Target, a sulfurtransferase TusA family protein: MNKESETIPDKTIDCIGLFCPIPIFNTTEAINTIEIGEVLEVLTDDPASTHDIPRWAKRTGHKFLKFEDLGDNYRFLIERTK

Starting nanobody, numbered sequentially along its chain: EVKLVESGGGLVQPGGSLRLSCAASGSLSSFALVGWYRQTPGKQRDLVADISIAGYTAYGDSVKGRFTISRDNTKNTVYLQMNSLKPEDTAVYYCYGWGALGRDYWGQGTQVTVSS

Predicted structure:
Amino acid sequence: MNKESETIPDKTIDCIGLFCPIPIFNTTEAINTIEIGEVLEVLTDDPASTHDIPRWAKRTGHKFLKFEDLGDNYRFLIERTK
Amino acid sequence: EVKLVESGGGLVQPGGSLRLSCAASGSLSSFALVGWYRQTPGKQRDLVADISIAGYTAYGDSVKGRFTISRDNTKNTVYLQMNSLKPEDTAVYYCYGWGALGRDYWGQGTQVTVSS
Repeated sequence: MNKESETIPDKTIDCIGLFCPIPIFNTTEAINTIEIGEVLEVLTDDPASTHDIPRWAKRTGHKFLKFEDLGDNYRFLIERTK
Repeated sequence: EVKLVESGGGLVQPGGSLRLSCAASGSLSSFALVGWYRQTPGKQRDLVADISIAGYTAYGDSVKGRFTISRDNTKNTVYLQMNSLKPEDTAVYYCYGWGALGRDYWGQGTQVTVSS
């Protein structure tokens, strides 16, 4: 089964209207509120987040499951690994 | 499966310039980040530059102001313009992509040698 295409997030945070670095702060705080193996959904509209969130996930070692450009915002799915 | 192929490496004198190209066999938009790493013998691969789908960039400290990353989505190609080259820039340069599946995609590498 393709985990990324059918993943239902365990928590969603809405960062639409927020600018760098606030979405990273909120994502960092939120990932620690879910259990290891659970999935965080992050919604943003600041284009900087398309660089910042993937780099944050890569740097922290959390699994970057999905990125979608939804036209008027962006959607990220990240699985907590530690 | 997407493949990344580098070109443009070679031998250049200090102070010279080179332009590296990385052609993707699929769509570059498959990657959340694309860019370049470099490696010298006995060391880890270091970030040179990367660029997001929205065009946001980051550079390694030692190349800021001298190197420029860009992308051309119509050609599925990422470029690294390297100016004011120094002997310390001598390395194998790898094109790098990081996709939605959390996987690393690496090119085979192209040698850049900066020497008198």

All structures and outcomes here are computed predictions, and none has been measured in an assay.

## Mutant 1: L33D

Leu33, in the binder's CDR1, rests against target His51, Pro54 and Arg55. What does L33D do?

Prediction: It destabilizes the modelled complex, and the starting design remains the incumbent. No reliable pose emerges. Burying a charge in place of leucine probably costs more than nearby target Arg55 can repay.

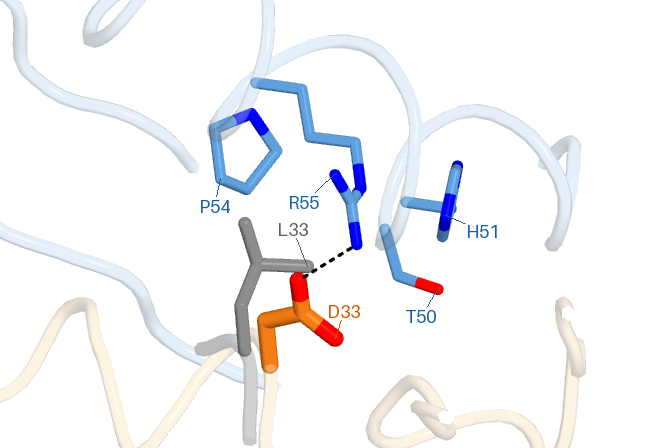
L33D beside target His51, Pro54 and Arg55, with the old side chain gray, the new one orange and target residues blue. In every panel, a dashed line is a polar contact in that particular model; the discussion ignores those that don't recur across predictions.

## Mutant 2: T57M, W98I, A100T

Binder Thr57 (CDR2) grazes target His51. In CDR3, Trp98 covers target Pro54, Ala57, Lys58 and Phe64, while Ala100 brushes target Phe64 and Leu65. How do T57M, W98I and A100T fare together?

Prediction: Predicted affinity is higher, and all three changes are kept. Ile98 retains target Pro54 and Phe64, and Thr100 meets target Phe67 through packing and a backbone hydrogen bond. Binder Ala58 and Leu101 gain contacts, though Tyr96 loses its hydrogen bond to target Lys58. Better pairing with the target's strand may explain the gain, but no single change can be credited.

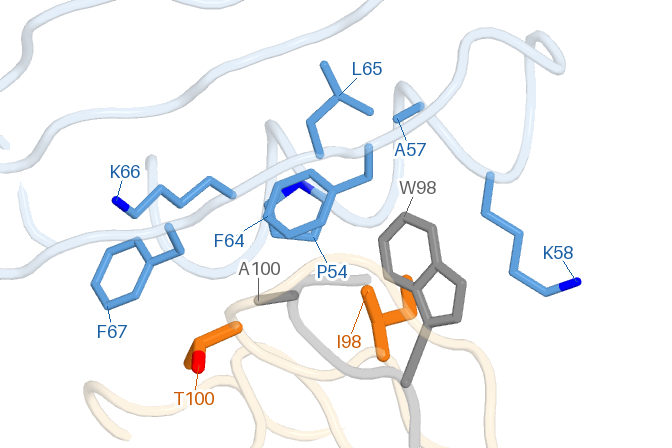
W98I and A100T with target Pro54, Lys58, Phe64 and Phe67.

## Mutant 3: S52D, I53M, L101K

Binder Ser52 hydrogen-bonds to target Thr50 and touches His51; binder Ile53 and Leu101 meet target Phe67 and Lys66, respectively. What follows from S52D, I53M and L101K?

Prediction: Predicted affinity is far lower, so the incumbent stays. The binder cannot be placed with confidence. Aspartate may be too buried, or the new lysine repelled by target Lys66.

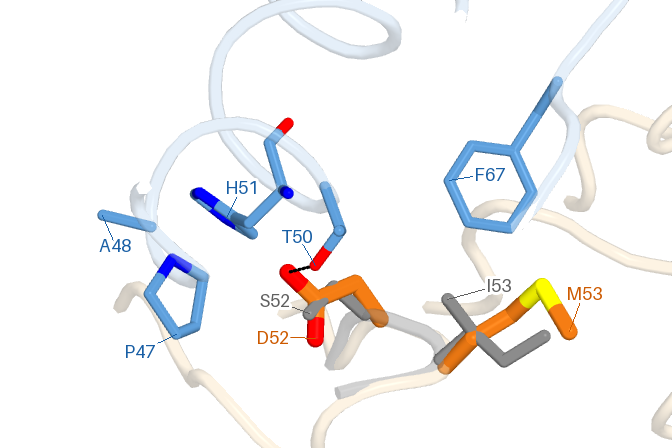
S52D and I53M with target Thr50, His51 and Phe67.

## Mutant 4: A54K

Ala54, in CDR2, touches target Thr50. How does A54K, with its long, charged side chain, compare?

Prediction: The change is predicted to stabilize the complex and joins the incumbent. Lys54 still touches target Thr50, reaches Tyr74 and forms a salt bridge with Asp69. These gains likely outweigh the lost contact between binder Tyr56 and target His51.

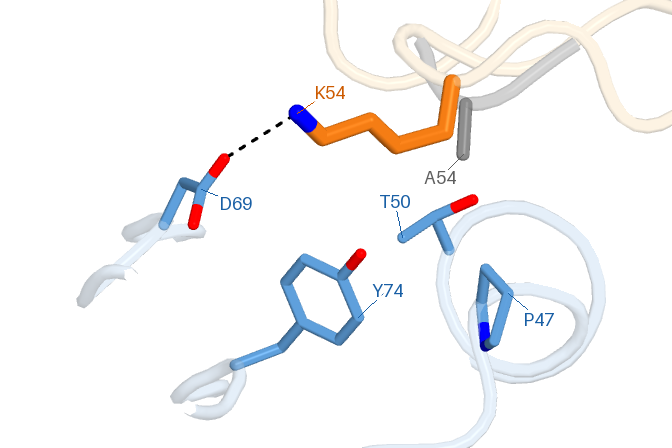
A54K with target Thr50, Asp69 and Tyr74.

## Mutant 5: A32W, K54V, G102F

Binder Ala32 (CDR1) touches target Phe64, Lys54 pairs with target Asp69, and Gly102 (CDR3) shares a backbone hydrogen bond with target Leu65. What happens with A32W, K54V and G102F?

Prediction: The modelled complex is greatly destabilized, and the changes are dropped. Trp32 reaches target Pro54, Phe64 and Phe67, Val54 touches target Thr50 and Phe67, and Phe102 spans helix and strand. Binder Asp104 gains a salt bridge to target Lys58, but those to Asp69 and Arg55 vanish, as does the Leu65 bond. Added bulk apparently cannot replace these polar contacts.

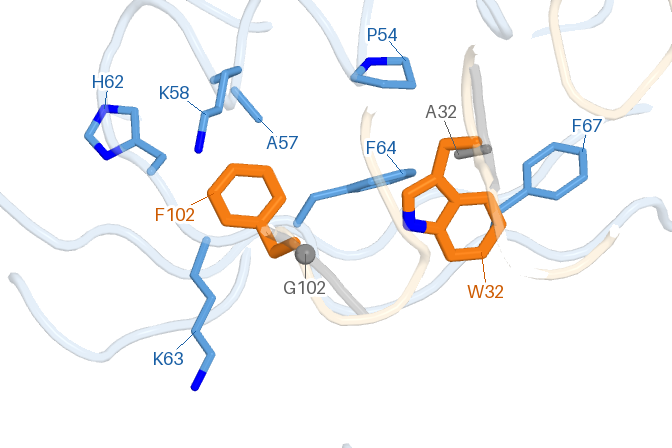
G102F and A32W with target Pro54, Lys58, Phe64 and Phe67, the old binder laid onto the new pose.

## Mutant 6: A32P

Binder Ala32 sits against target Phe64. What does A32P do to the complex?

Prediction: Computed affinity is much lower, and alanine stays. Pro32 touches target Phe67 instead, and several CDR2 contacts shift. Proline's constrained backbone may reshape CDR1 and disturb the neighbouring loop.

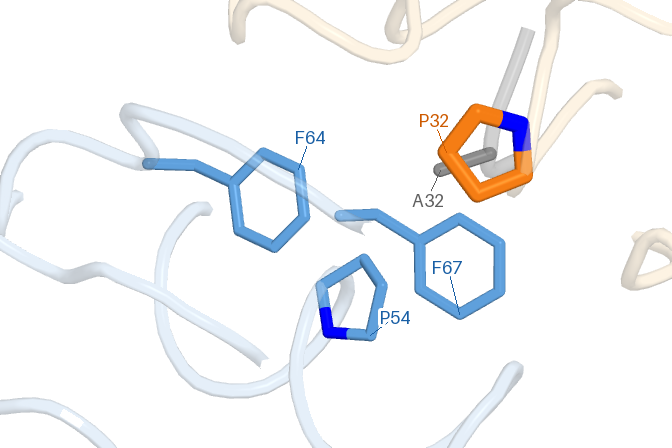
A32P with target Pro54, Phe64 and Phe67.

## Mutant 7: G102A

Binder Gly102 bonds to the backbone of target Leu65. What comes of adding a methyl group through G102A?

Prediction: It is predicted to destabilize the complex severely, so glycine remains. Ala102 keeps the bond and adds packing against target Leu65, so the contacts do not explain the loss. The loop may need backbone angles that glycine adopts most easily.

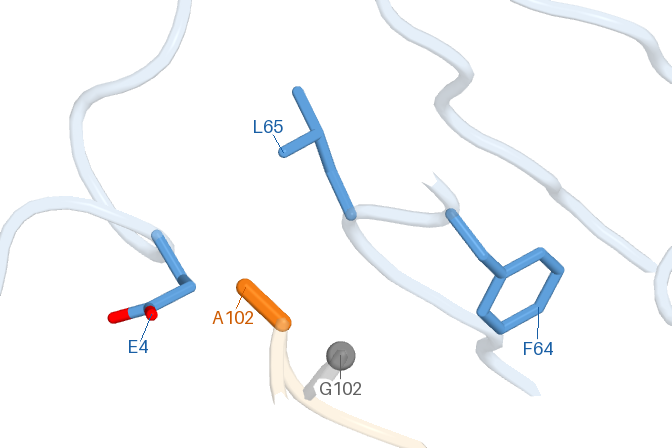
G102A with target Glu4, Phe64 and Leu65.

## Mutant 8: T100I, L101V, G102R

Binder Thr100 and Gly102 make backbone bonds to target Phe67 and Leu65, and between them Leu101 leans on target Lys66. How do T100I, L101V and G102R compare?

Prediction: Predicted affinity is lower, and the incumbent holds. Both bonds survive, but Val101 loses target Lys66, and Arg102 lies close to the like charge of target Lys63. Repulsion or the loss of glycine could be responsible.

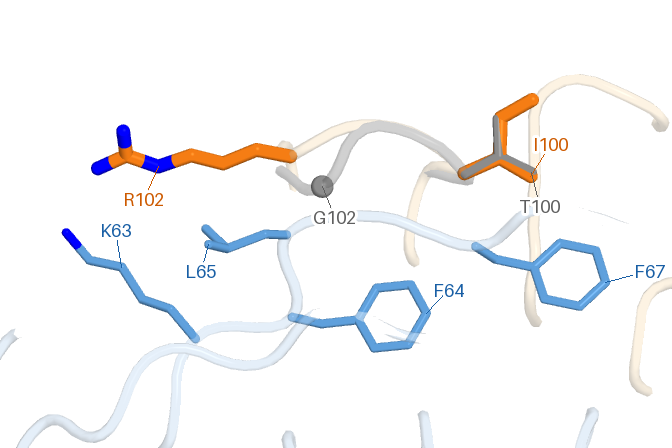
G102R and T100I with target Lys63, Leu65 and Phe67.

## Mutant 9: G102Y

Binder Gly102 holds target Leu65 through backbone alone. What if G102Y supplies an aromatic ring?

Prediction: Expected affinity is far lower, and the change is discarded. Tyr102 preserves the bond and lies against target Lys63, Phe64 and Leu65. As with alanine, extra contact accompanies a loss, suggesting that glycine's conformational freedom matters more.

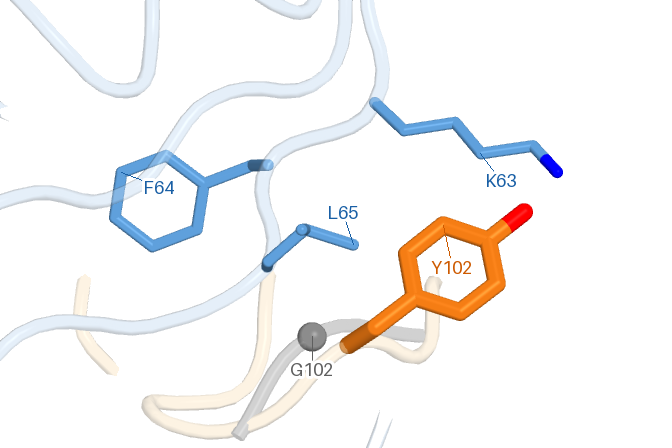
G102Y with target Lys63, Phe64 and Leu65.

## Mutant 10: A58G

Binder Ala58, in CDR2, touches target His51. What results when A58G removes its methyl group?

Prediction: The modelled complex is stabilized, making this the incumbent. The backbone of Gly58 now hydrogen-bonds to target His51, while binder Asp50 loses its packing on that histidine but keeps its hydrogen bond. Removing the methyl probably lets the backbone approach the ring.

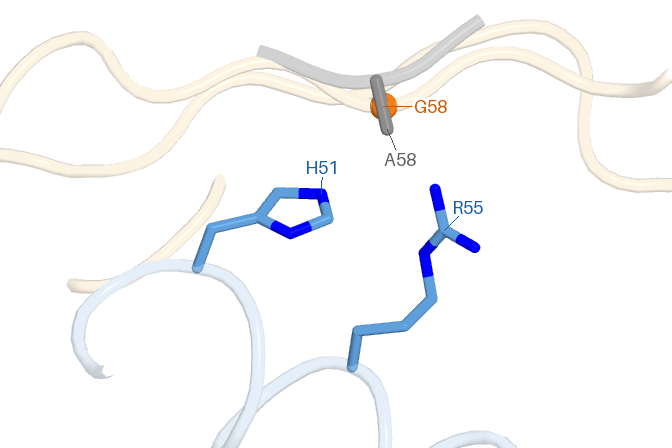
A58G with target His51 and Arg55.

## Mutant 11: I98P

Binder Ile98 lies against target Pro54 and Phe64. How does I98P fare?

Prediction: Predicted affinity is much lower, so isoleucine stays. Pro98 retains only target Phe64. Binder Thr100 and Gly102 lose their backbone bonds, and Leu101 bonds to target Leu65 instead. Proline seems to pull CDR3 out of register with the target's strand.

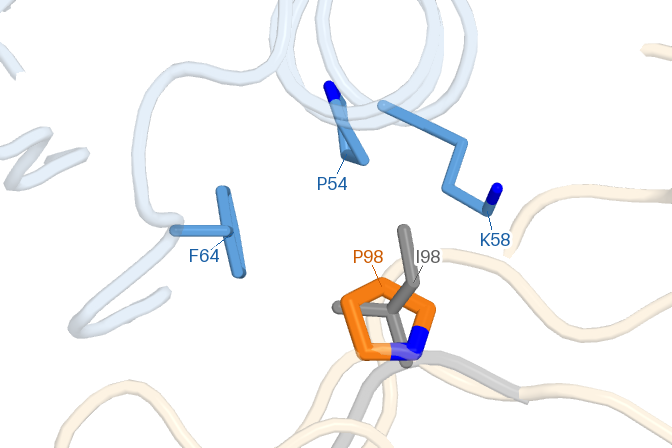
I98P with target Pro54, Lys58 and Phe64.

## Mutant 12: L101V

Binder Leu101 rests on target Lys66. What does L101V do by itself?

Prediction: Predicted affinity is about the same, and the incumbent keeps leucine. Val101 only skims target Leu65, so the Lys66 contact appears dispensable. This suggests that mutant 8 suffered mainly from its other changes.

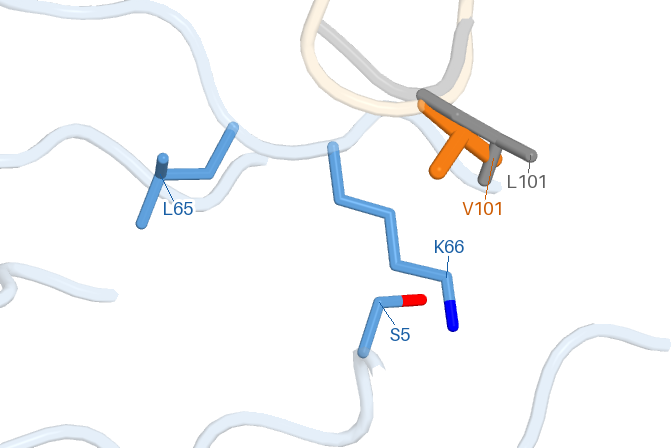
L101V with target Ser5, Leu65 and Lys66.

## Mutant 13: D50H

Binder Asp50, in CDR2, hydrogen-bonds to target His51 and forms a salt bridge with Arg55. What is the effect of D50H?

Prediction: Histidine is predicted to destabilize the complex greatly and is not kept. No trustworthy pose results. Being larger and lacking a negative charge, it probably cannot serve both partners.

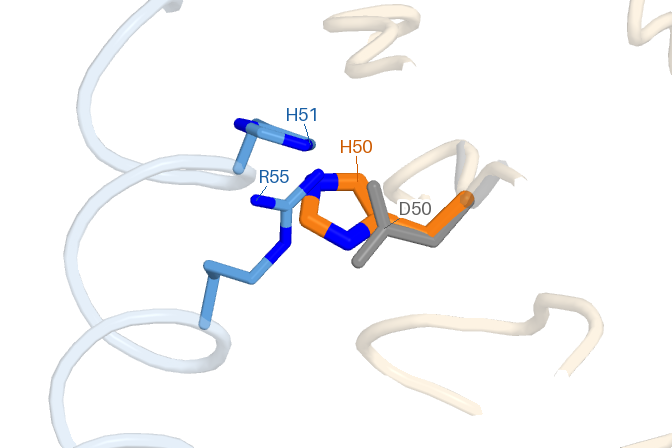
D50H with target His51 and Arg55, the mutant laid onto the earlier design's pose.

## Mutant 14: M57A

Binder Met57 makes only glancing contact with target His51. Where does M57A leave the design?

Prediction: Computed affinity is essentially unchanged, and methionine stays. Ala57 grazes the same histidine. This side chain seems to matter little, so the gain in mutant 2 more likely came from CDR3.

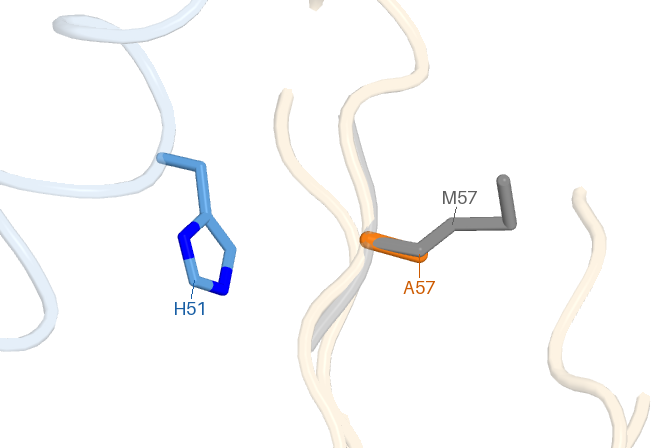
M57A with target His51.

## Mutant 15: S52T

Binder Ser52 sits against target Thr50 and His51, hydrogen-bonding to the former. What happens when S52T keeps the hydroxyl and adds a methyl?

Prediction: Predicted affinity is far lower, with no dependable pose, and serine remains. The site may be too tight for anything larger, which would also fit the aspartate in mutant 3.

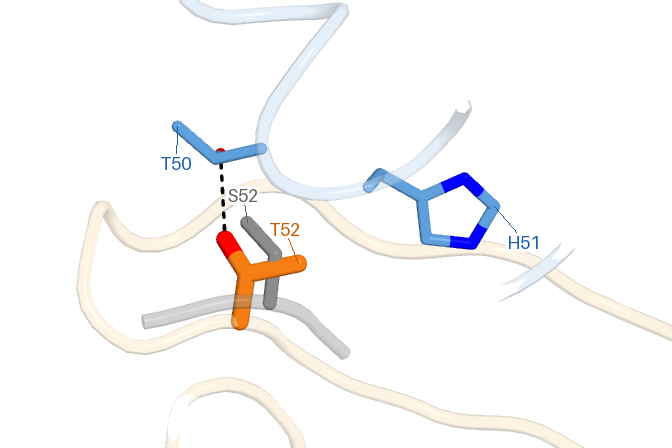
S52T with target Thr50 and His51.

## Mutant 16: A32P, K54G, I98W

Binder Ala32 now touches target Phe64 and Phe67, Lys54 meets target Thr50, Asp69 and Tyr74, and Ile98 contacts target Pro54 and Phe64. What do A32P, K54G and I98W do together?

Prediction: They strongly destabilize the modelled complex, and the incumbent stands. Pro32 meets target Pro54 and Phe64, and Trp98 regains its original contacts, but Gly54 gives up the salt bridge. Earlier single changes point to the proline and the missing lysine as likely causes.

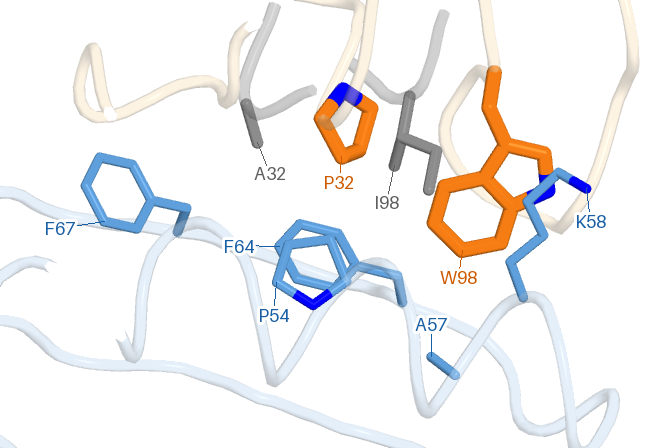
I98W and A32P with target Pro54, Lys58, Phe64 and Phe67.

## What the predictions favor

The best design carries A54K, T57M, A58G, W98I and A100T. Its interface is confidently modelled, and its predicted affinity is far higher than that of the starting nanobody.

Final sequence: EVKLVESGGGLVQPGGSLRLSCAASGSLSSFALVGWYRQTPGKQRDLVADISIKGYMGYGDSVKGRFTISRDNTKNTVYLQMNSLKPEDTAVYYCYGIGTLGRDYWGQGTQVTVSS

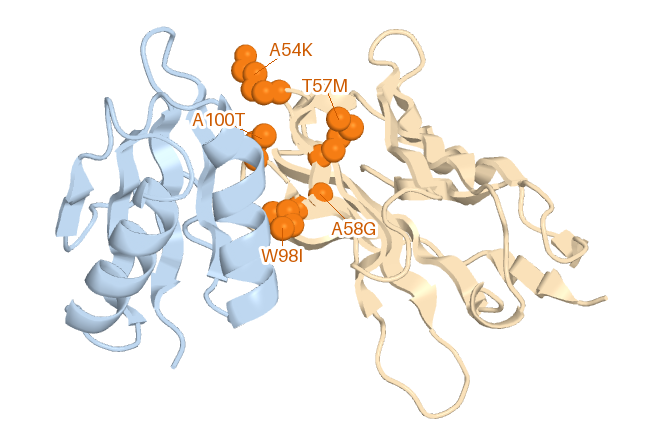
The final complex, with the target pale blue, the binder pale orange and changed side chains as orange spheres.

Against the target's helix, the predictions favor hydrophobic binder Leu33 and compact polar contacts: acidic Asp50 for target His51 and Arg55, small Ser52 for target Thr50, and Gly58 offering its backbone to target His51. A long, positive side chain at binder position 54 reaches target Asp69.

Along the target's strand, they favor backbone pairing from binder Thr100 and Gly102 to target Phe67 and Leu65, with small Ala32 and hydrophobic Ile98 against target Phe64. Binder positions 57 and 101 tolerate the smaller residues tried.

They disfavor proline at binder positions 32 and 98, aspartate at 33, histidine at 50, extra bulk at 52 and replacing Gly102, even when the replacement touches more of the target.